Nanobody variants against phosphopantetheine adenylyltransferase

The surface covered by this nanobody, on phosphopantetheine adenylyltransferase from Erysipelotrichaceae, ran across several helices and the edge of a neighbouring strand, mixing charged and polar side chains with a hydrophobic patch. All structures and outcomes here were computed rather than measured, and real binding may differ.

Target sequence: MRTGVFAGSFDPPTKGHEDIIERASQLFDRVIVMVSPNSAKHGMFTTEQKMKWLQVMTEDLDNVEIALCDGLTIARARELGGTVLIRSMRNEGDYLSEANNAWLNASMKQGMDTLFLIGKPEHSLISSSNVRELLKYNQSIEFLVPACVFEDLQPQFVHQAD

Starting nanobody: QVQLVESGGGVVQPGRSLRLSCAASGFTFGVLFMGWYRQAPGKQRELVASILISGDRTNYADSVKGRFTISRDNSKNTMYLQMNSLKPEDTAVYYCATLLLEGGILRTYWGQGTQVTVSS

Backbone model:
């Protein structure tokens, strides 16, 4: 049984993430999408919000589960039954750092191998950081994020609490 | 365990209103959100309204904004969906759902569903 683990901050999830998760679900018997808890000082969105988005994005994928990463990523992946780490590679610039990290992860006593999925060309410029920057300046994010993220973050329904 | 029981569905004419209820029990910890989904025949299930428990934030699908209102009564562990100005396109089975974090894994619990039919 092959269980792929795709870990990240997902702050917020992007169309790139959505694509990788869907493709991973077709390659593995089970996929765990693992969310790093925000340091409350560094994330734009709460862990709860990010997990809600990931759940909605994946609810039609029967073999995908959403999990919280509390602590070291590889240890938590092993604890949940993970056998392979999944990473995306958007461009050549990712190669050295990703390869080094993959070898470090494989070298640990309870380590595991890493499978890379090459991102679609149209997603090469999409990142959570770019989405966060556009949100700061009230710019549209519709083509960068999954529909459920866009619906929750459309500028601006003024909620009655404000 | 967790049990969700929907009520309030029925057959109504376009332009009329319905109020759905979801009585919830069996929760202990880790509720992240509660929401209403719907599924029309031959279509994928879609989230139409939700409350994120942290911060009490509500969200709506574009197709229902301004017509549907989600609310909850914590003293009764009950969630509601007020559906106004109903259209034939709103015809579906409506499911109440809750997301719990159990042992660090997100689990979804569903009600049995209640049929809403809007016919001209």
């Amino acid at each position: 049984m092959r269980t792929g683990v795709f870990a990240g901050s997902f702050d917020p999830p992007t169309k790139g993430h959505e694509d990788i998760i869907e493709r991973a679900s077709q390659l593995f018997d089970r996929v765990i999408v693992m969310v790093s808890p925000n340091s409350a000082k560094h994330g734009m969105f709460t862990t709860e919000q990010k997990m809600k988005w990931l759940q909605v994005m994946t609810e039609d994928l029967d073999n995908v589960e959403i999990a919280l990463c509390d602590g070291l990523t590889i240890a938590r992946a092993r604890e949940l039954g993970g056998t392979v780490l999944i990473r995306s590679m958007r461009n050549e610039g990712d190669y050295l750092s990703e390869a080094n990290n993959a070898w470090l992860n494989a070298s640990m006593k309870q380590g595991m191998d890493t499978l890379f999925l090459i991102g679609k060309p149209e997603h090469s410029l999409i990142s959570s950081s770019n989405v966060r920057e556009l949100l700061k300046y009230n710019q549209s994010i519709e083509f960068l994020v999954p529909a459920c993220v866009f619906e929750d973050l459309q500028p601006q329904f003024v909620h009655q609490a404000d | 365990q967790v049990q969700l029981v929907e009520s309030g569905g029925g057959v109504v004419q376009p332009g009329r209103s319905l109020r759905l209820s979801c009585a919830a029990s069996g929760f202990t910890f880790g509720v992240l959100f509660m929401g209403w989904y719907r599924q029309a025949p031959g279509k994928q299930r879609e989230l139409v309204a939700s409350i994120l428990i942290s911060g009490d934030r509500t969200n709506y699908a574009d197709s229902v904004k301004g017509r549907f209102t989600i609310s909850r009564d914590n003293s009764k562990n009950t969630m509601y969906l007020q559906m106004n100005s109903l259209k034939p396109e709103d015809t579906a089975v409506y499911y109440c759902a809750t997301l719990l974090l159990e042992g660090g894994i997100l689990r979804t619990y569903w009600g049995q569903g209640t049929q809403v039919t809007v016919s001209s």

Numbering is sequential along each chain and follows no antibody scheme. In the starting design, which served as the first lead, CDR1 and CDR2 lay against the target helix bearing Glu48, Gln49, Met51 and Lys52, while CDR3 ran along the target strand from Glu65 to Leu68.

Between the starting design and a variant carrying L32I, L52I and G103D, the better predicted binder was the starting design. Its Leu32 had packed against target Glu48 and Met51, its Leu52 against Glu48 and Gln49, and its Gly103 backbone had hydrogen-bonded to target Arg76. The variant could not be placed reliably, and no single mutation could be blamed.

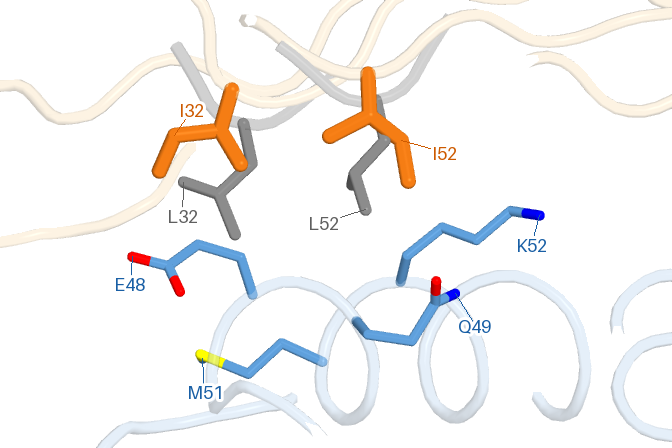
L52I and L32I laid onto the earlier pose near target Glu48, Gln49, Met51 and Lys52, with old side chains gray, new ones orange and target residues blue. Dashes in these pictures mark polar contacts in a single prediction; the discussion ignores those that don't recur across predictions.

L52I alone, in CDR2, weakened predicted binding. The leucine's fit against target Glu48 and Gln49 gave way to an uncertain pose. Isoleucine is just as hydrophobic but branches closer to the backbone, a shape that may have sat poorly among the neighbours it had in this design.

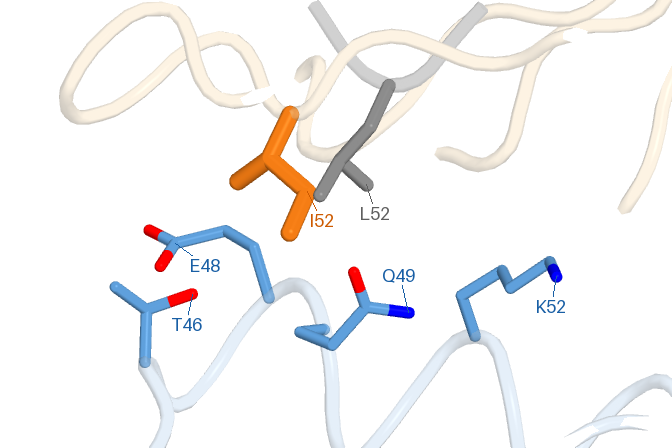
L52I beside target Thr46, Glu48, Gln49 and Lys52.

With I105P in CDR3, the binder's engagement was expected to be impaired. Ile105 had rested on target Leu80, and no dependable pose emerged with proline. Its ring offers less hydrophobic reach and restricts the backbone, which may have disturbed the flanking residues that paired with the target strand.

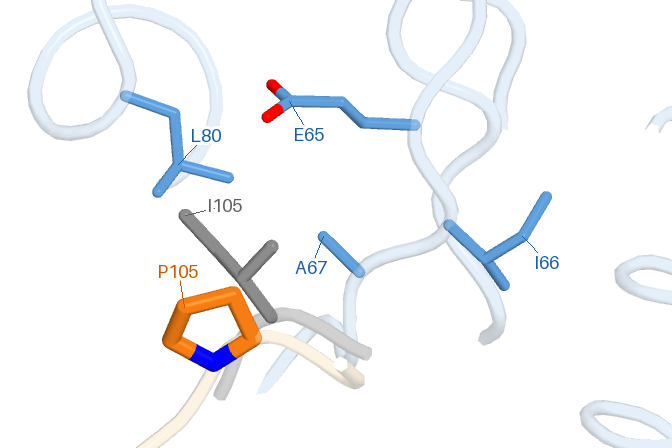
I105P laid onto the earlier pose, with target Glu65, Ile66, Ala67 and Leu80.

The binder was changed by R57K in CDR2, and a predicted improvement followed. Arg57 had made no steady contact, whereas Lys57 hydrogen-bonded to target Gln49. Both are positive, so the gain perhaps came from the compact lysine tip meeting the amide more easily in this setting. This variant became the current lead.

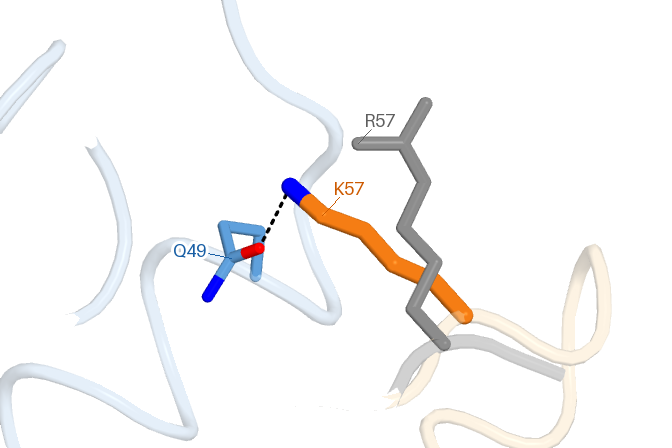
R57K beside target Gln49.

Of the current lead and its L52I variant, the lead was predicted to bind far better. Leu52 had again lain against target Glu48 and Gln49, and the isoleucine version again lacked a trustworthy pose. Having Lys57 in the binder did not make the swap acceptable.

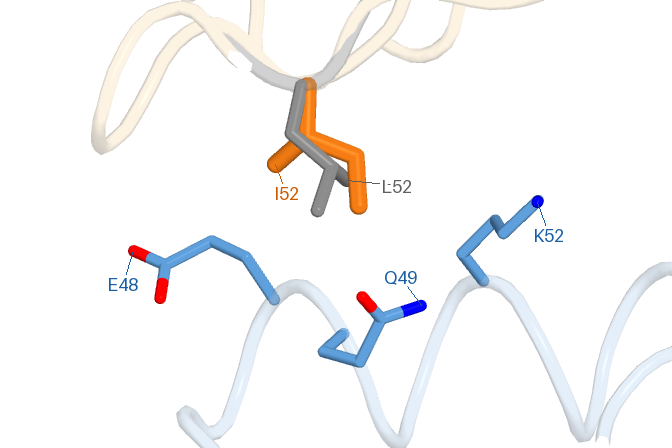
L52I laid onto the earlier pose, with target Glu48, Gln49 and Lys52.

S54K in CDR2 weakened modelled binding. Ser54 had sat against target Glu48, and a lysine might have complemented that acid, yet the variant's placement was uncertain. The contacts did not explain the loss.

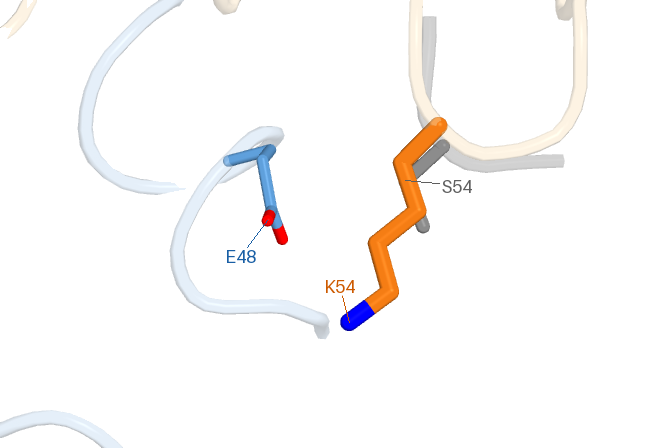
S54K beside target Glu48.

When the binder took on L32V, F33E and I105V, its predicted engagement was greatly impaired. Leu32 had touched target Glu48 and Met51, Phe33 target Lys52, and Ile105 target Glu65 and Leu80. Glutamate could in principle pair with that lysine, but no reliable pose supported this. All three mutations removed hydrophobic surface, and their effects could not be separated.

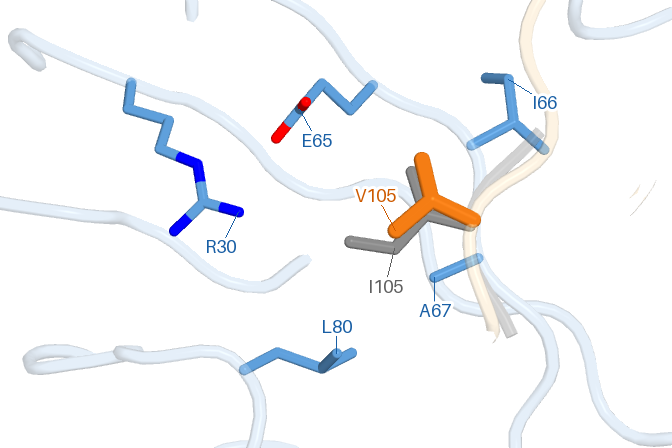
I105V laid onto the earlier pose, with target Arg30, Glu65, Ile66, Ala67 and Leu80.

L32V was then made alone in CDR1, and a large predicted loss followed. Leu32 had reached target Glu48 and Met51, whereas the variant found no convincing position. The shorter valine may have filled that space poorly while the rest of the binder stayed unchanged.

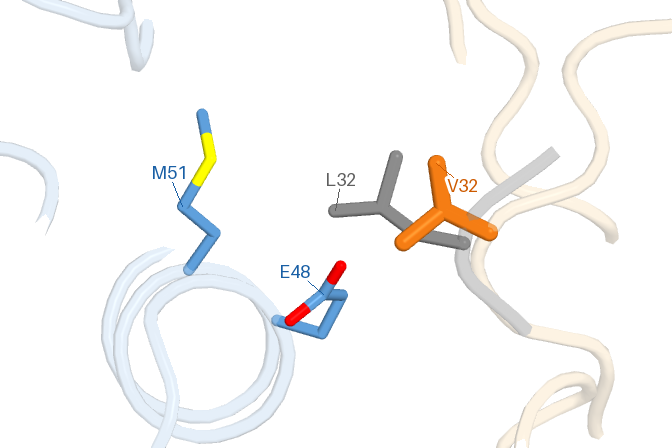
L32V laid onto the earlier pose, with target Glu48 and Met51.

Between the current lead and a CDR3 variant with L101F, G104W and L106F, the prediction strongly preferred the lead. Leu101 had packed against target Met51 and Leu68, and Leu106 against target Met51, Gln55 and Ile66. The backbones of binder Gly104 and Leu106 had bonded to those of target Leu68 and Ile66, respectively. The variant had no settled pose, possibly because the added aromatic rings crowded this close pairing.

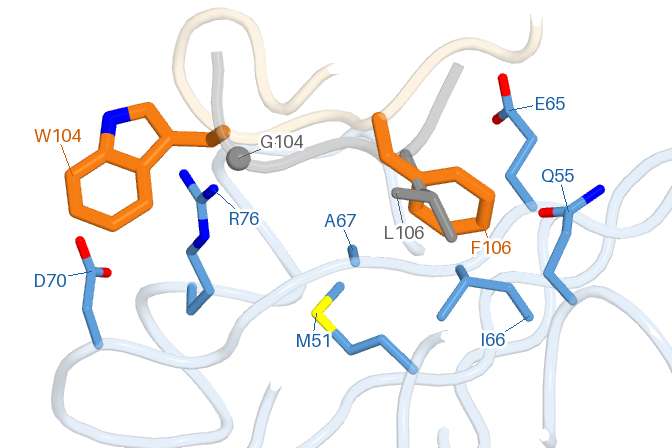
L106F and G104W laid onto the earlier pose, with target Met51, Gln55, Glu65, Ile66, Ala67, Asp70 and Arg76.

L32V, L52I and N59D together strengthened predicted binding. Val32 kept the contacts with target Glu48 and Met51, and Ile52 added target Lys52 to Glu48 and Gln49. In CDR2, Asp59 traded the asparagine's hydrogen bond to the target Asp152 backbone for a salt bridge with target Lys52, though it remained against the like-charged Asp152. Binder Ser50 gained a hydrogen bond to the same lysine, while binder Asp62 lost its bond to target Gln154.

Two mutations that had hurt separately were thus accommodated, perhaps through a better hold on the target lysine, although N59D was never tested alone. All three entered the current lead.

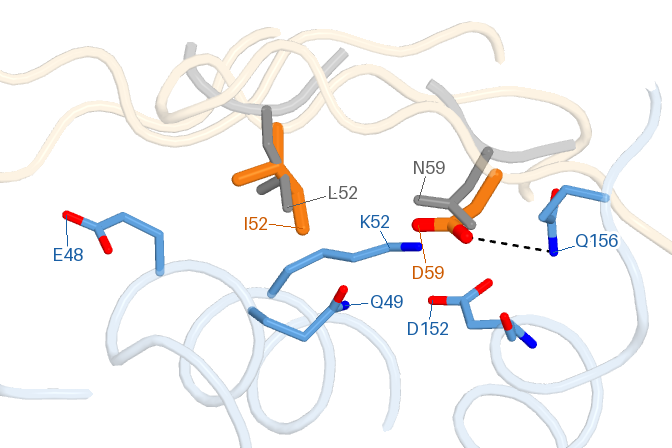
N59D and L52I with target Glu48, Gln49, Lys52, Asp152 and Gln156.

With M34S in CDR1, engagement was expected to be greatly enhanced. Neither methionine nor serine steadily touched the target. Elsewhere, binder Phe33, Ser50 and Asp62 gained packing against target Gln55, Lys52 and Glu151, respectively, while Ile52 lost touch with target Lys52. Position 34 usually points into a nanobody's core, so a smaller residue may have let the loops settle differently. The mutation was carried forward.

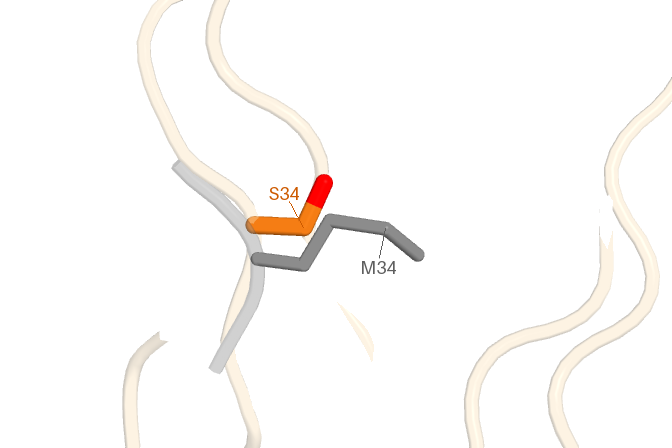
M34S, with no target residue close enough to be drawn.

The binder was changed by S54K, D59N and E102R, and the computed result was a severe impairment. Ser54 had contacted target Glu48, Asp59 had bridged to target Lys52, and Glu102 in CDR3 had had no steady partner. Each mutation made the binder more positive, but without a credible pose the cause remained unclear.

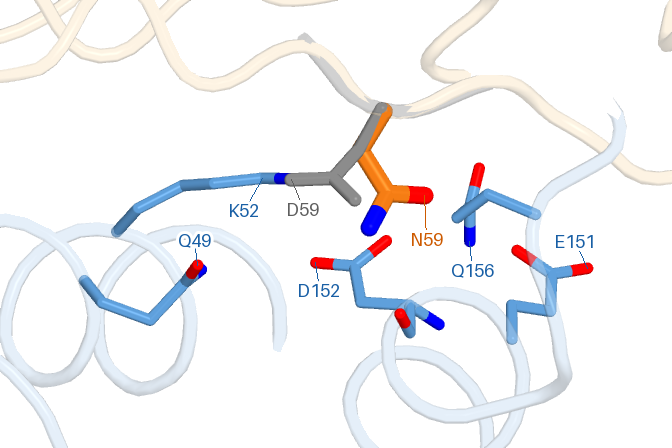
D59N laid onto the earlier pose, with target Gln49, Lys52, Glu151, Asp152 and Gln156.

Of the current lead and a variant with the reversions V32L, I52L and D59N, the lead was by far the better predicted binder. Val32 had touched target Glu48, Ile52 target Glu48 and Gln49, and Asp59 target Lys52 and Asp152. The variant could not be positioned with confidence. Since it retained Ser34, that serine's benefit apparently depended on at least one of the replaced residues.

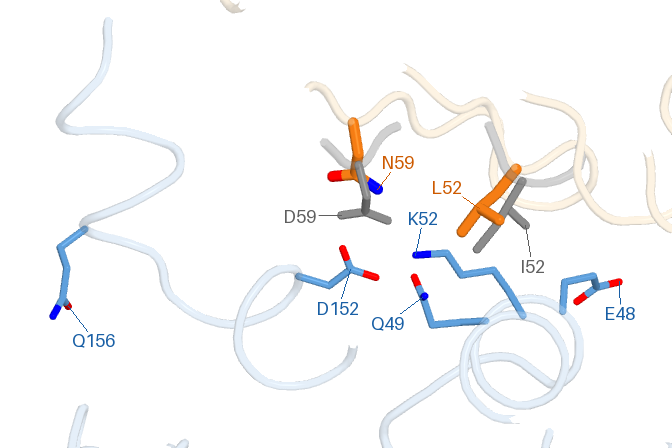
I52L and D59N with target Glu48, Gln49, Lys52, Asp152 and Gln156.

S54K, D59N and L99A together improved predicted binding. Lys54 lay against target Glu48, as serine had, with no salt bridge evident. Asn59 gave up the bridge to target Lys52 but regained the hydrogen bond to the target Asp152 backbone and removed the like-charge pairing there. In CDR3, Ala99 lost the leucine's packing against target Gln55, which now hydrogen-bonded to binder Thr108. Binder Ile52 recovered its contact with target Lys52 as Ser50 stopped packing there. At target Glu151, binder Asp62 exchanged packing for a backbone hydrogen bond, and binder Lys65 lost its bond.

The same two CDR2 mutations had fared badly alongside E102R, suggesting that L99A helped, that E102R hurt, or both. This variant became the current lead.

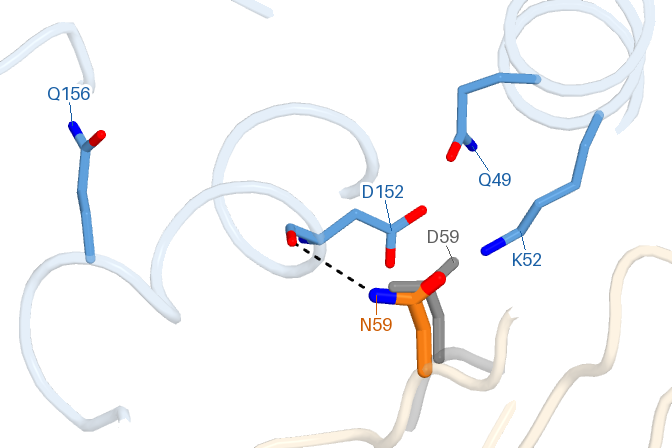
D59N with target Gln49, Lys52, Asp152 and Gln156.

When the binder took on K57R, its predicted engagement was roughly preserved. Lys57 had hydrogen-bonded to target Gln49, whereas Arg57 only grazed target Gln49 and Gln156. That bond seemed to matter less in this background, and the lead kept its lysine.

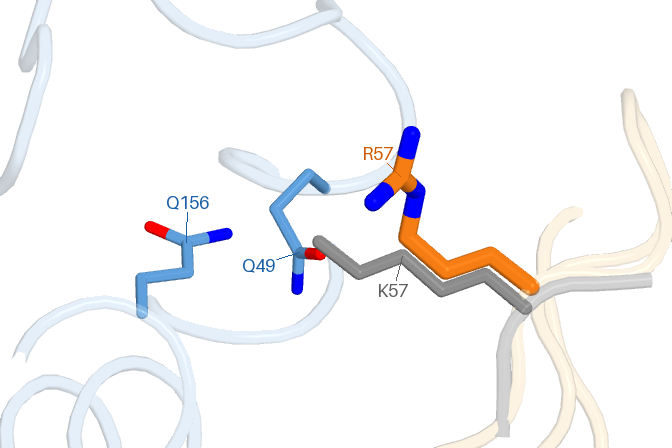
K57R beside target Gln49 and Gln156.

The best design overall carried L32V, M34S, L52I, S54K, R57K and L99A. It had a confidently modelled interface and was predicted to bind far better than the start.

Final nanobody: QVQLVESGGGVVQPGRSLRLSCAASGFTFGVVFSGWYRQAPGKQRELVASIIIKGDKTNYADSVKGRFTISRDNSKNTMYLQMNSLKPEDTAVYYCATALLEGGILRTYWGQGTQVTVSS

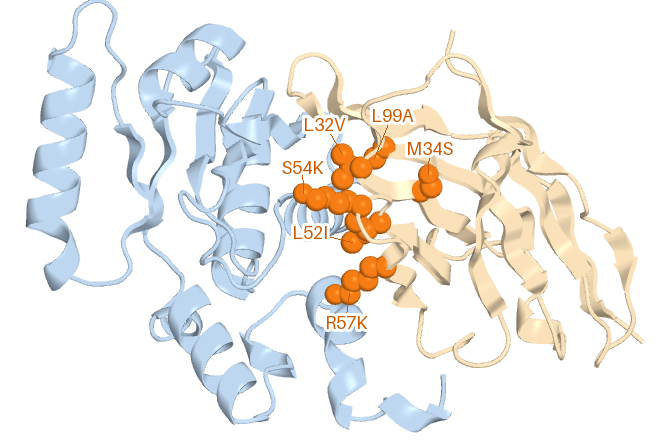
The whole final complex, with the target pale blue, the binder pale orange and side chains that differ from the start as orange spheres.

On this target, the predictions favored a CDR3 paired with the exposed strand through the backbones of Gly104 and Leu106. Around that pairing, binder Leu101 and Leu106 covered target Met51 with aliphatic side chains, Ile105 met target Leu80, the Gly103 backbone bonded to target Arg76, and positive Arg107 paired with target Glu65. Proline at binder position 105 was disfavored, as was a set of bulky aromatics in this loop.

Over the target helix from Glu48 to Gln55, the preferred binder offered hydrophobic Val32, Phe33 and Ile52, with Lys54 beside target Glu48 and a small Ser34 away from the interface. Polar side chains completed the site: binder Tyr37, Ser50, Lys57, Asn59, Asp62 and Thr108 hydrogen-bonded to target Glu59, Lys52, Gln49, Asp152, Gln154 and Gln55, respectively. In suitable backgrounds, binder position 57 also accepted arginine and position 59 aspartate. The predictions argued against introducing Val32, Ile52 or Lys54 in isolation, since each lost alone and entered a better design only together with other mutations.